# Changing a minibinder against a Thermomonospora CBS domain protein

Target, a CBS domain containing protein from Thermomonospora: MRARDIAIQVPTVAVGDSVTRTVRVMALGRLPGLIVVDERRRPRMVVPGTQILRMLVPRSYQEDPALARTVDEPHADLFWRELGELTIGDFLHDQDFRPVTVREDATLLEAAALMARRRTPLVVVVDRDGTMTGAVTLDRLLGSLALSAPQE

Starting minibinder, 68 residues: GDDDDDDDDDEEAYRALRRRVHAEMFQLAKKAKPSKFREYRRFLFNFPAHGGDPDERLREFKRFLREQ

Structure prediction before any mutation:
Amino acid sequence: MRARDIAIQVPTVAVGDSVTRTVRVMALGRLPGLIVVDERRRPRMVVPGTQILRMLVPRSYQEDPALARTVDEPHADLFWRELGELTIGDFLHDQDFRPVTVREDATLLEAAALMARRRTPLVVVVDRDGTMTGAVTLDRLLGSLALSAPQE
Amino acid sequence: GDDDDDDDDDEEAYRALRRRVHAEMFQLAKKAKPSKFREYRRFLFNFPAHGGDPDERLREFKRFLREQ
């Protein structure tokens, strides 16, 4: 069984999309992760849904959350509004979210190995030109394995 | 991860200093020119990672505010 056999279409966002729009897409779609593509639909970033806050929250506040307690409620709320005006392109330099890709003819074992190594619930499927054609999600992978489990 | 070091008391003092300096910088930003808080937030959100000198950052921020 190959990646193309279980790949699905997953909503994506563009590099120029705002953080606000991106968060809305993830929340309304209940997506396992965020896939960012450029204008040629080449993947530029993959962010697991459980890791979106690691991308957005300042590093110093992640190191010591008590720093955030010094910011009063109006200015904490302002932080989120201003963050929402940034684009996803402002975050492309984060090495933790480099794209995770496979070719359409990759095996499910290769897809699983990459999900495990990169701690991501999805892998982008690309063609020979590096253009996204779909995604393999953890749910699809596990579902496929459960249906094809041998009964020896 | 905040406490597996043999120098835990020094680490806590350092963290407490960071928090006090960050709080002071935040209050100074609010008082200086509230309509420009967006411009000052870079100092607050790019606050030095662990290992930096909080007092030097505070002096640097005060100098920046005077130049505004």

The site is a largely helical surface that mixes hydrophobic and acidic residues. The binder's first helix lies along target L67, T70 and V71, with salt bridges to target D64 and D72. Its second helix meets target Y61, H75 and F79 and pairs with target E82 and E85.

All structures and outcomes here come from a computational model, and none has been tested experimentally. Each step changes the current lead, initially the starting design, and is compared with it. Changes always refer to binder residues.

## 1. Positions 22, 23 and 41

H22→F, A23→L and R41→A together give a far poorer predicted binder. In the first helix, H22 hydrogen-bonds to target Y61 and T70, which phenylalanine cannot do, and leucine adds bulk where A23 meets target T70. In the second, alanine cannot keep R41's salt bridge to target E82. The variant has no reliable placement, and any of the three could be responsible.

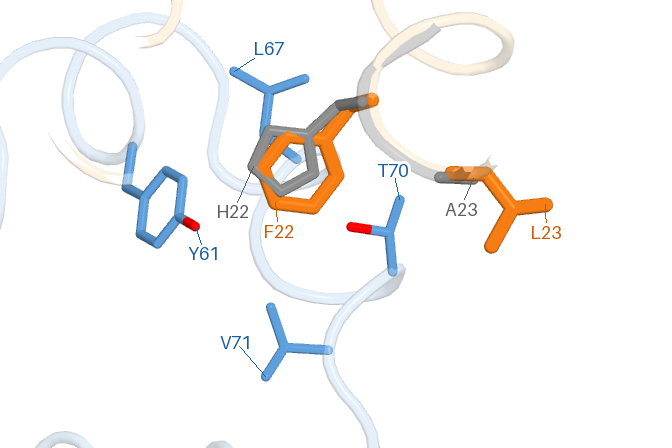
H22→F and A23→L overlaid on the earlier pose near target Y61, L67, T70 and V71, with old side chains gray, new ones orange and target residues blue. Each close-up shows one of several predicted models, with close polar atoms joined by dashes; some don't hold up in repeat predictions, and the text doesn't count them.

## 2. Position 15

R15→K scores about level with the current lead and is not kept. This first-helix arginine only grazes target E63 and D64. Lysine keeps the positive charge and still brushes target D64, so little is altered.

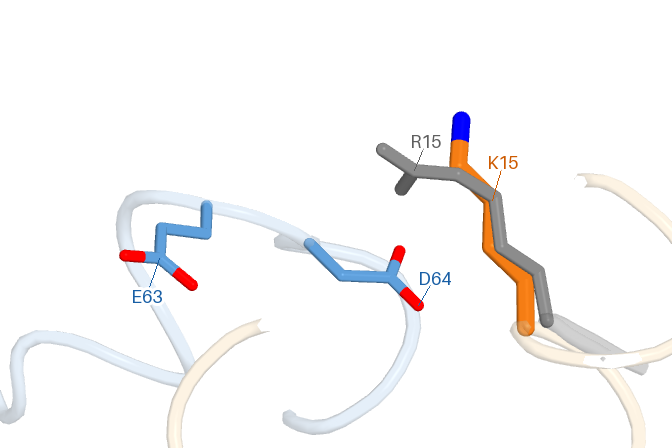
R15→K beside target E63 and D64.

## 3. Positions 26, 30 and 45

F26→V, K30→Y and F45→H are predicted to weaken binding. Valine shrinks a side chain that covers target T70, V71, D72 and H75, and tyrosine removes the charge paired with target D72. Histidine puts a more polar ring where F45 rests on target P58, Y61 and F79. The model cannot settle on a pose, and the effects cannot be separated.

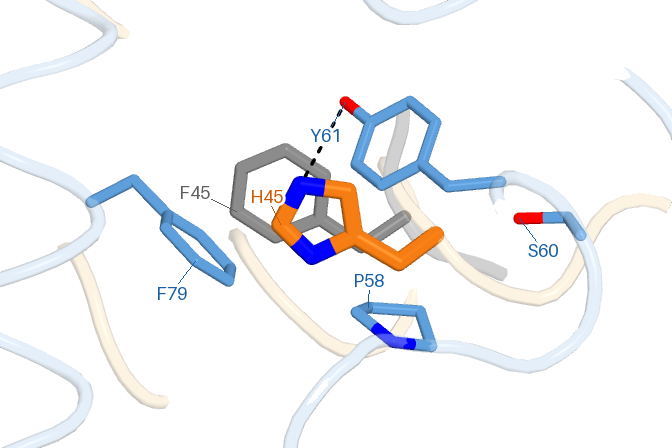
F45→H near target P58, S60, Y61 and F79.

## 4. Position 2

D2→E leaves the score essentially unchanged and is set aside. Both acidic residues sit in the N-terminal loop, without lasting contact with the target.

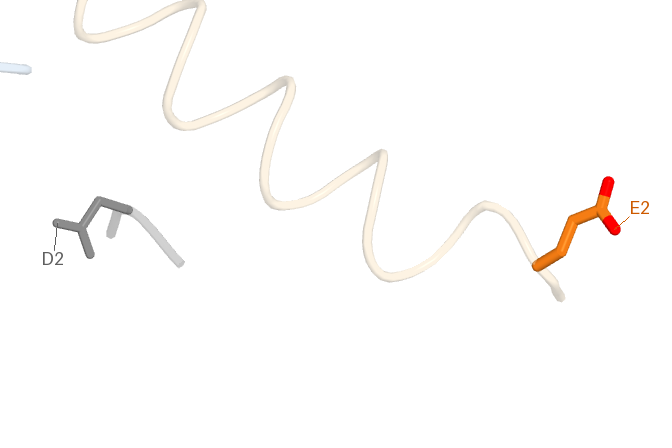
D2→E, with no target residue close enough to show.

## 5. Position 45

F45→R is inferior by the score, and its placement is uncertain. In the starting pose, this second-helix phenylalanine lies against target P58, Y61 and F79. A flexible, charged side chain probably suits that nonpolar patch less well.

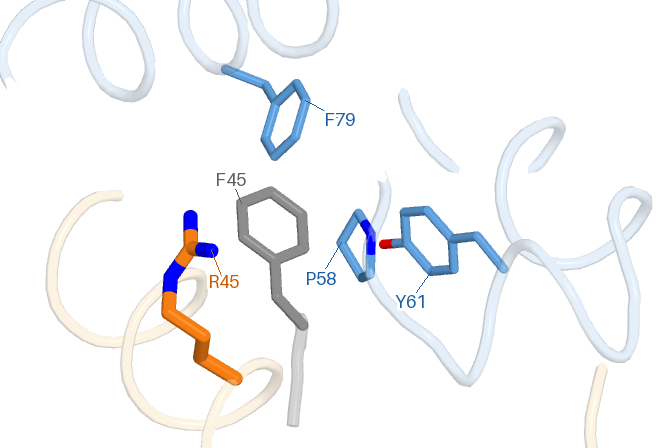
F45→R overlaid on the earlier pose near target P58, Y61 and F79.

## 6. Positions 19, 26 and 38

With R19→N, F26→L and R38→H, the design is much less likely to bind, by the model. R19 forms a salt bridge with target D64, and R38 with target E82 and E85; both replacements are shorter and largely uncharged. Leucine also removes the ring lying over target T70 and V71. These losses may add up, but no dependable pose emerges to show it.

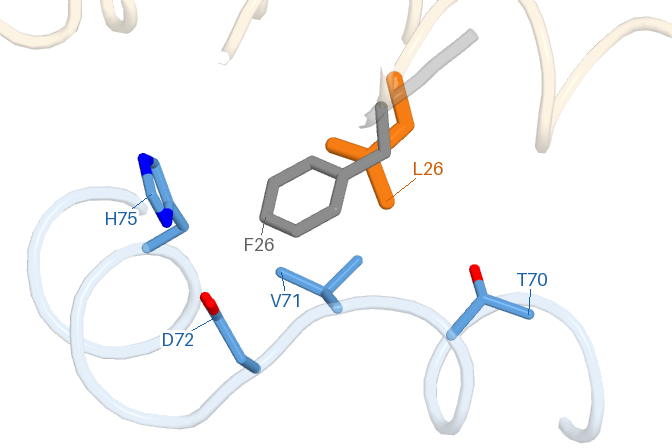
F26→L near target T70, V71, D72 and H75.

## 7. Position 45

F45→L scores below the current lead and yields no trustworthy pose. Leucine is still hydrophobic, so in this design the contact with target P58, Y61 and F79 seems to depend on the size or flatness of the ring as well.

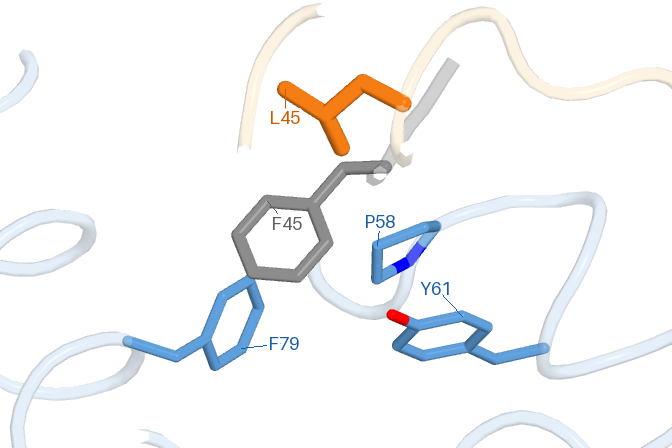
F45→L overlaid on the earlier pose near target P58, Y61 and F79.

## 8. Position 18

R18→Y makes a poorer predicted binder, with no clear placement. This first-helix arginine has only glancing contact with target S60, E63 and L67, which does little to explain the drop. Its charge may be useful near the acidic target E63.

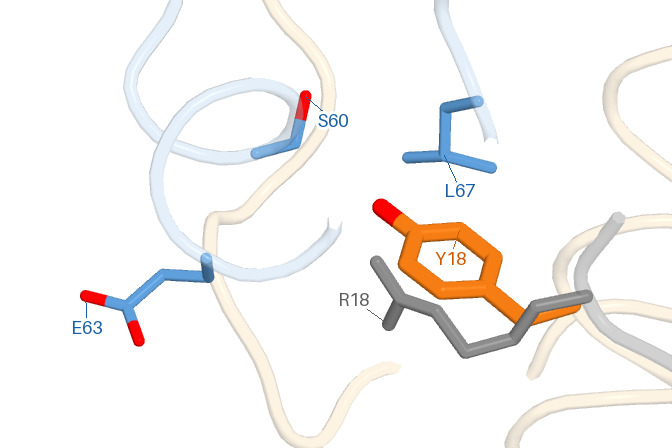
R18→Y near target S60, E63 and L67.

## 9. Positions 26 and 37

The pair F26→Y and F37→I is inferior by the score. Both phenylalanines touch target H75, one from each helix. Tyrosine adds a hydroxyl to the first, while isoleucine trades the second for a shorter, branched shape. Either could disturb the fit, and the pose is too uncertain to tell.

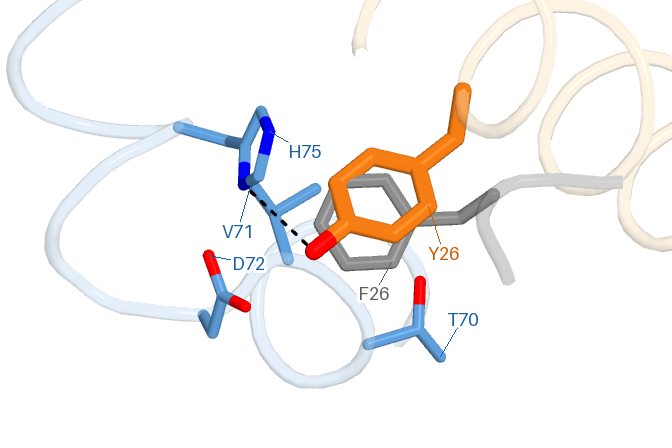
F26→Y near target T70, V71, D72 and H75.

## 10. Position 37

F37→Y is about as likely to bind as the current lead, by the model, and is not adopted. Tyrosine keeps the contact with target H75 and also reaches target L78. There appears to be room for the hydroxyl, though the added contact brings no evident gain.

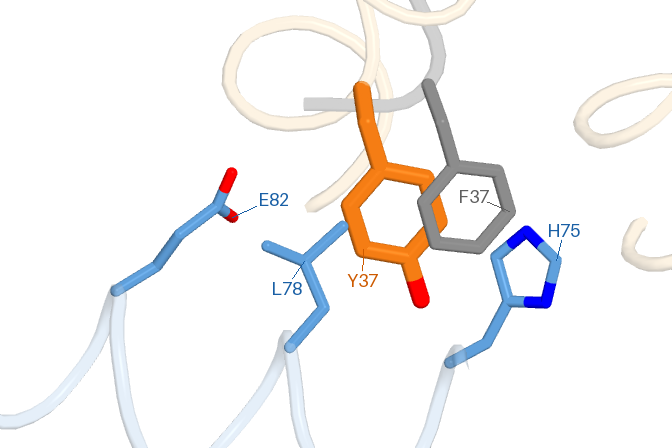
F37→Y near target H75, L78 and E82.

## 11. Positions 15, 19 and 26

R15→H, R19→E and F26→H score far below the current lead, and the model finds no firm placement. R19→E puts a negative charge where arginine pairs with target D64, inviting repulsion. R15→H removes most of another positive charge nearby, and F26→H makes the ring over target V71 more polar. None is tested alone.

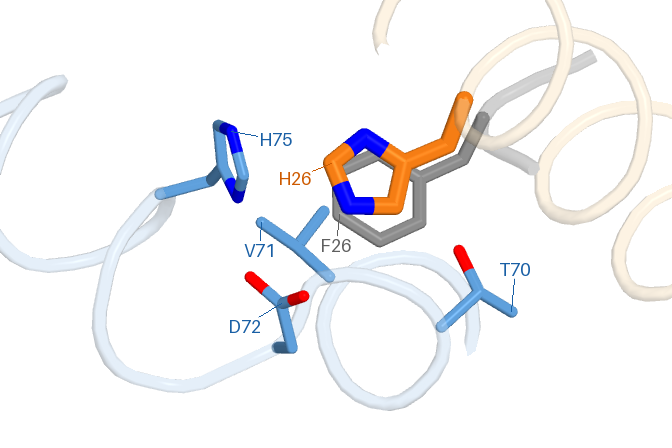
F26→H near target T70, V71, D72 and H75.

## 12. Positions 15, 41 and 45

Combining R15→H, R41→E and F45→L is predicted to weaken binding. R15 is peripheral, but glutamate at 41 replaces a salt bridge to target E82 with a like charge. F45→L already lowers the score alone in step 7. With the pose unresolved, each share is unknown, and the starting design remains the current lead.

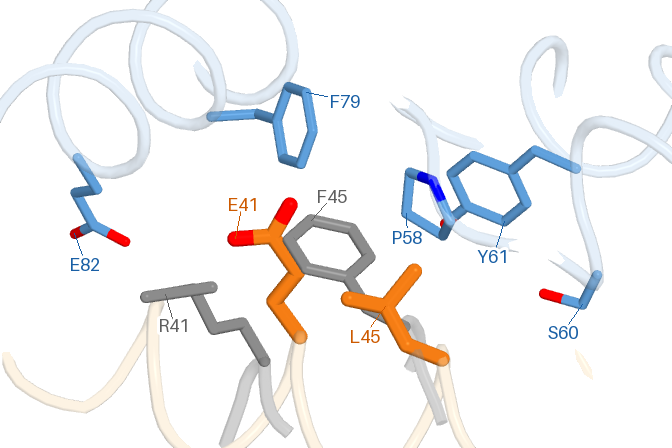
F45→L and R41→E overlaid on the earlier pose near target P58, Y61, F79 and E82.

## 13. Positions 37 and 41

F37→M with R41→F gives a better predicted binder, which becomes the current lead. Position 37 shifts from target H75 to L78, while F41 gives up the salt bridge to target E82 and lies against target H75 and L78. Covering this nonpolar surface plausibly helps, although the credit belongs to the pair.

The interface also adjusts elsewhere. Binder R42 now pairs with target E82, binder F47 touches target L67, and binder H22 hydrogen-bonds to that leucine's backbone. Binder F45 loses contact with target P58.

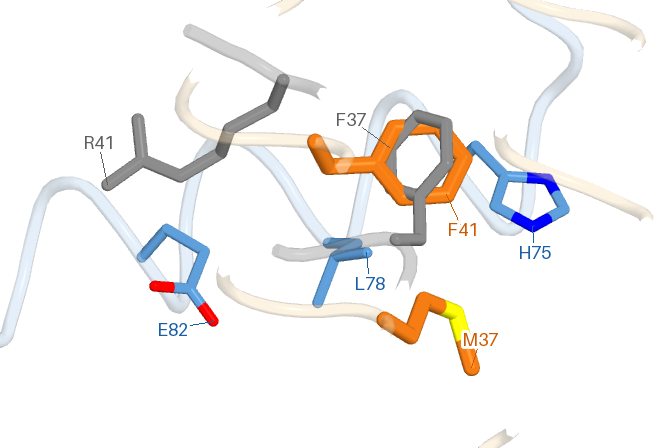
R41→F and F37→M near target H75, L78 and E82.

## 14. Position 44

L44→M scores below the current lead and is dropped. In the second helix, methionine presses against target Y61, which leucine only skims. Binder Y40 gains contacts with target Y61 and V71, and binder M37 with target H75. However, binder H22 loses its contact with target Y61 and its hydrogen bonds to that residue and the target L67 backbone. These losses may outweigh the gains.

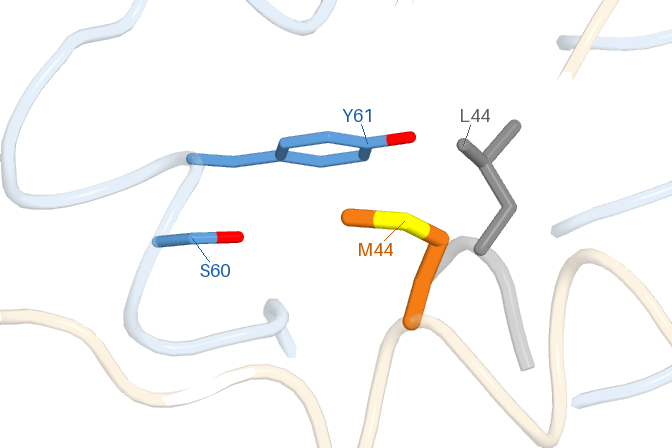
L44→M near target S60 and Y61, with the old binder overlaid on the new pose.

## 15. Position 46

N46→K is predicted to strengthen binding and is carried forward. Neither side chain at this second-helix position holds a contact with the target, so contacts do not explain the gain.

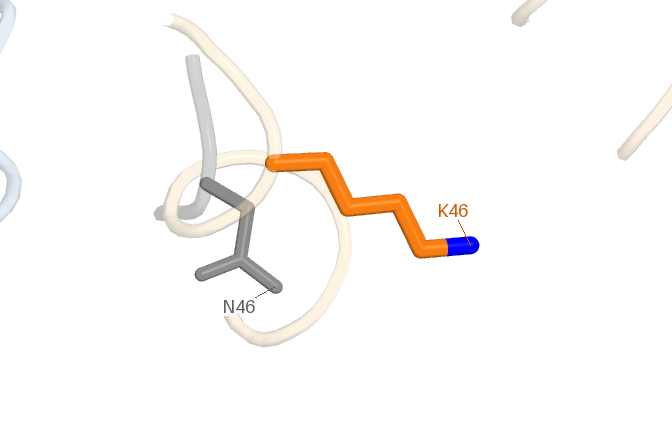
N46→K, with no target residue close enough to show.

## 16. Positions 15, 45 and 50

R15→K, F45→R and H50→D are together superior by the score, and all three enter the current lead. Before the changes, R15 forms salt bridges with target E63 and D64; K15 only grazes D64. In the loop, D50 loses H50's faint contact with target E63, and binder A49 leaves target R59.

F45 by now rests on target L56, P58, F79 and L83, whereas R45 extends to target L86 and F91, perhaps using its long hydrocarbon stem. The same change scores lower in step 5, so its effect may depend on the surrounding residues, or the other two changes may supply the gain.

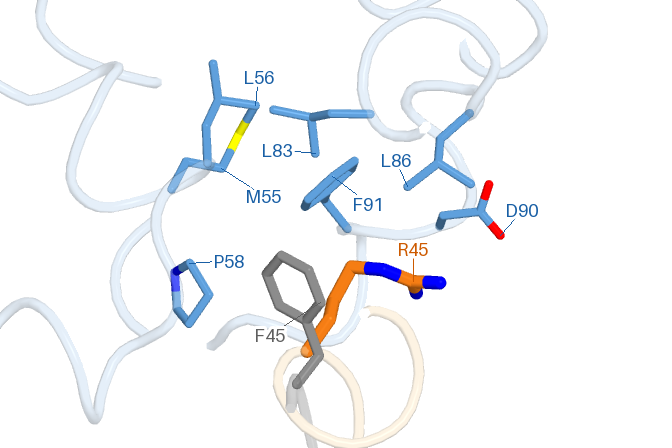
F45→R near target L56, P58, L83, L86, D90 and F91.

## 17. Positions 41 and 45

F41→R and R45→F produce a much poorer predicted binder, with no convincing pose. Both restore starting residues. Position 41 loses the ring that lies on target L78 and F79, and position 45 loses the arginine that reaches target L86 and F91. The amino acid composition is identical, so where the ring and the charge sit appears to matter.

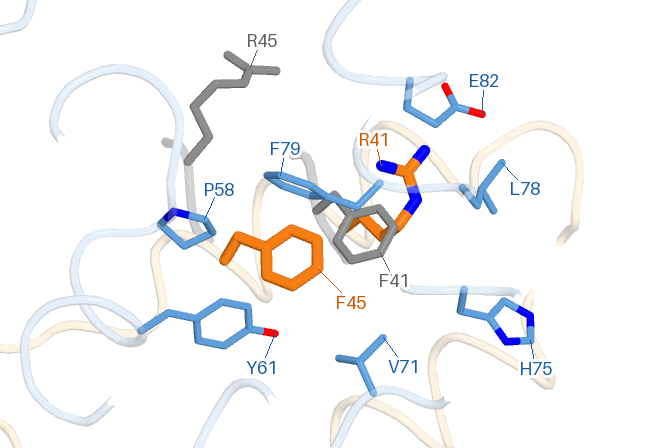
R45→F and F41→R overlaid on the earlier pose near target P58, Y61, L78, F79 and E82.

## 18. Positions 15, 26 and 45

K15→L, F26→M and R45→L score far below the current lead and are discarded. L45 touches target P58, F79, L83 and L86, but the first helix loses ground. L15 has no lasting contact, and M26 keeps target T70 and V71 while losing D72 and H75. Binder R18 leaves target L67, binder A23 leaves target T70, and binder K30 loses its salt bridge to target D72. That loosening may explain the drop, though no single change can be blamed.

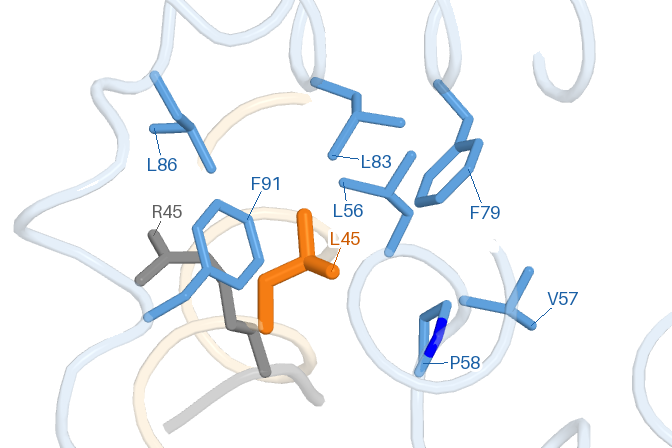
R45→L near target P58, F79, L83, L86 and F91.

## The resulting design

The best design comes from step 16 and carries R15→K, F37→M, R41→F, F45→R, N46→K and H50→D. It scores far above the start, and its interface is modelled with confidence.

Final sequence: GDDDDDDDDDEEAYKALRRRVHAEMFQLAKKAKPSKMREYFRFLRKFPADGGDPDERLREFKRFLREQ

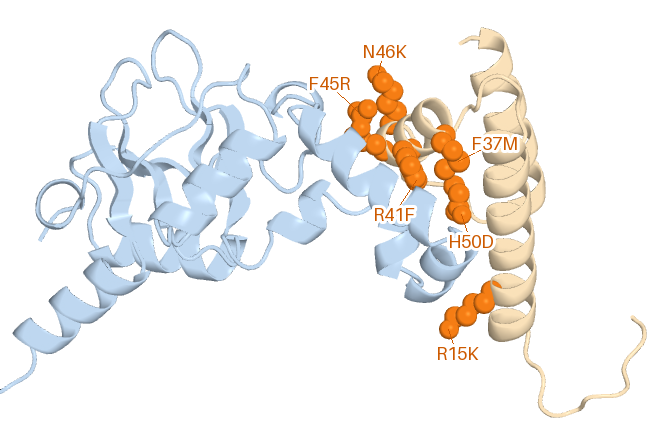
The final complex, with the target pale blue, the binder pale orange and side chains that differ from the start as orange spheres.

## What this target wants

Along the first helix, the predictions favor positive side chains facing the target's acids: R18 with target E63, R19 with target D64 despite the nearby target R69, and K30 with target D72. Between them, H22 meets target L67, the small A23 meets target T70, and F26 spans target T70, V71, D72 and H75. Every variant replacing F26 scores lower, though each carries other changes.

Along the second helix, the model prefers hydrophobic M37 and F41 against target H75, L78 and F79, with R38 pairing with target E82 and E85. Y40 hydrogen-bonds to target Y61, L44 rests on target P58 and Y61, and loop residue P48 meets target R59. Position 45 seems to need a large side chain suited to its context: phenylalanine at the start, and arginine reaching target L86 and F91 in the final design.

The predictions argue against acidic residues facing target D64 or E82, tyrosine at 18, methionine at 44, and new contacts that come at the expense of the first helix.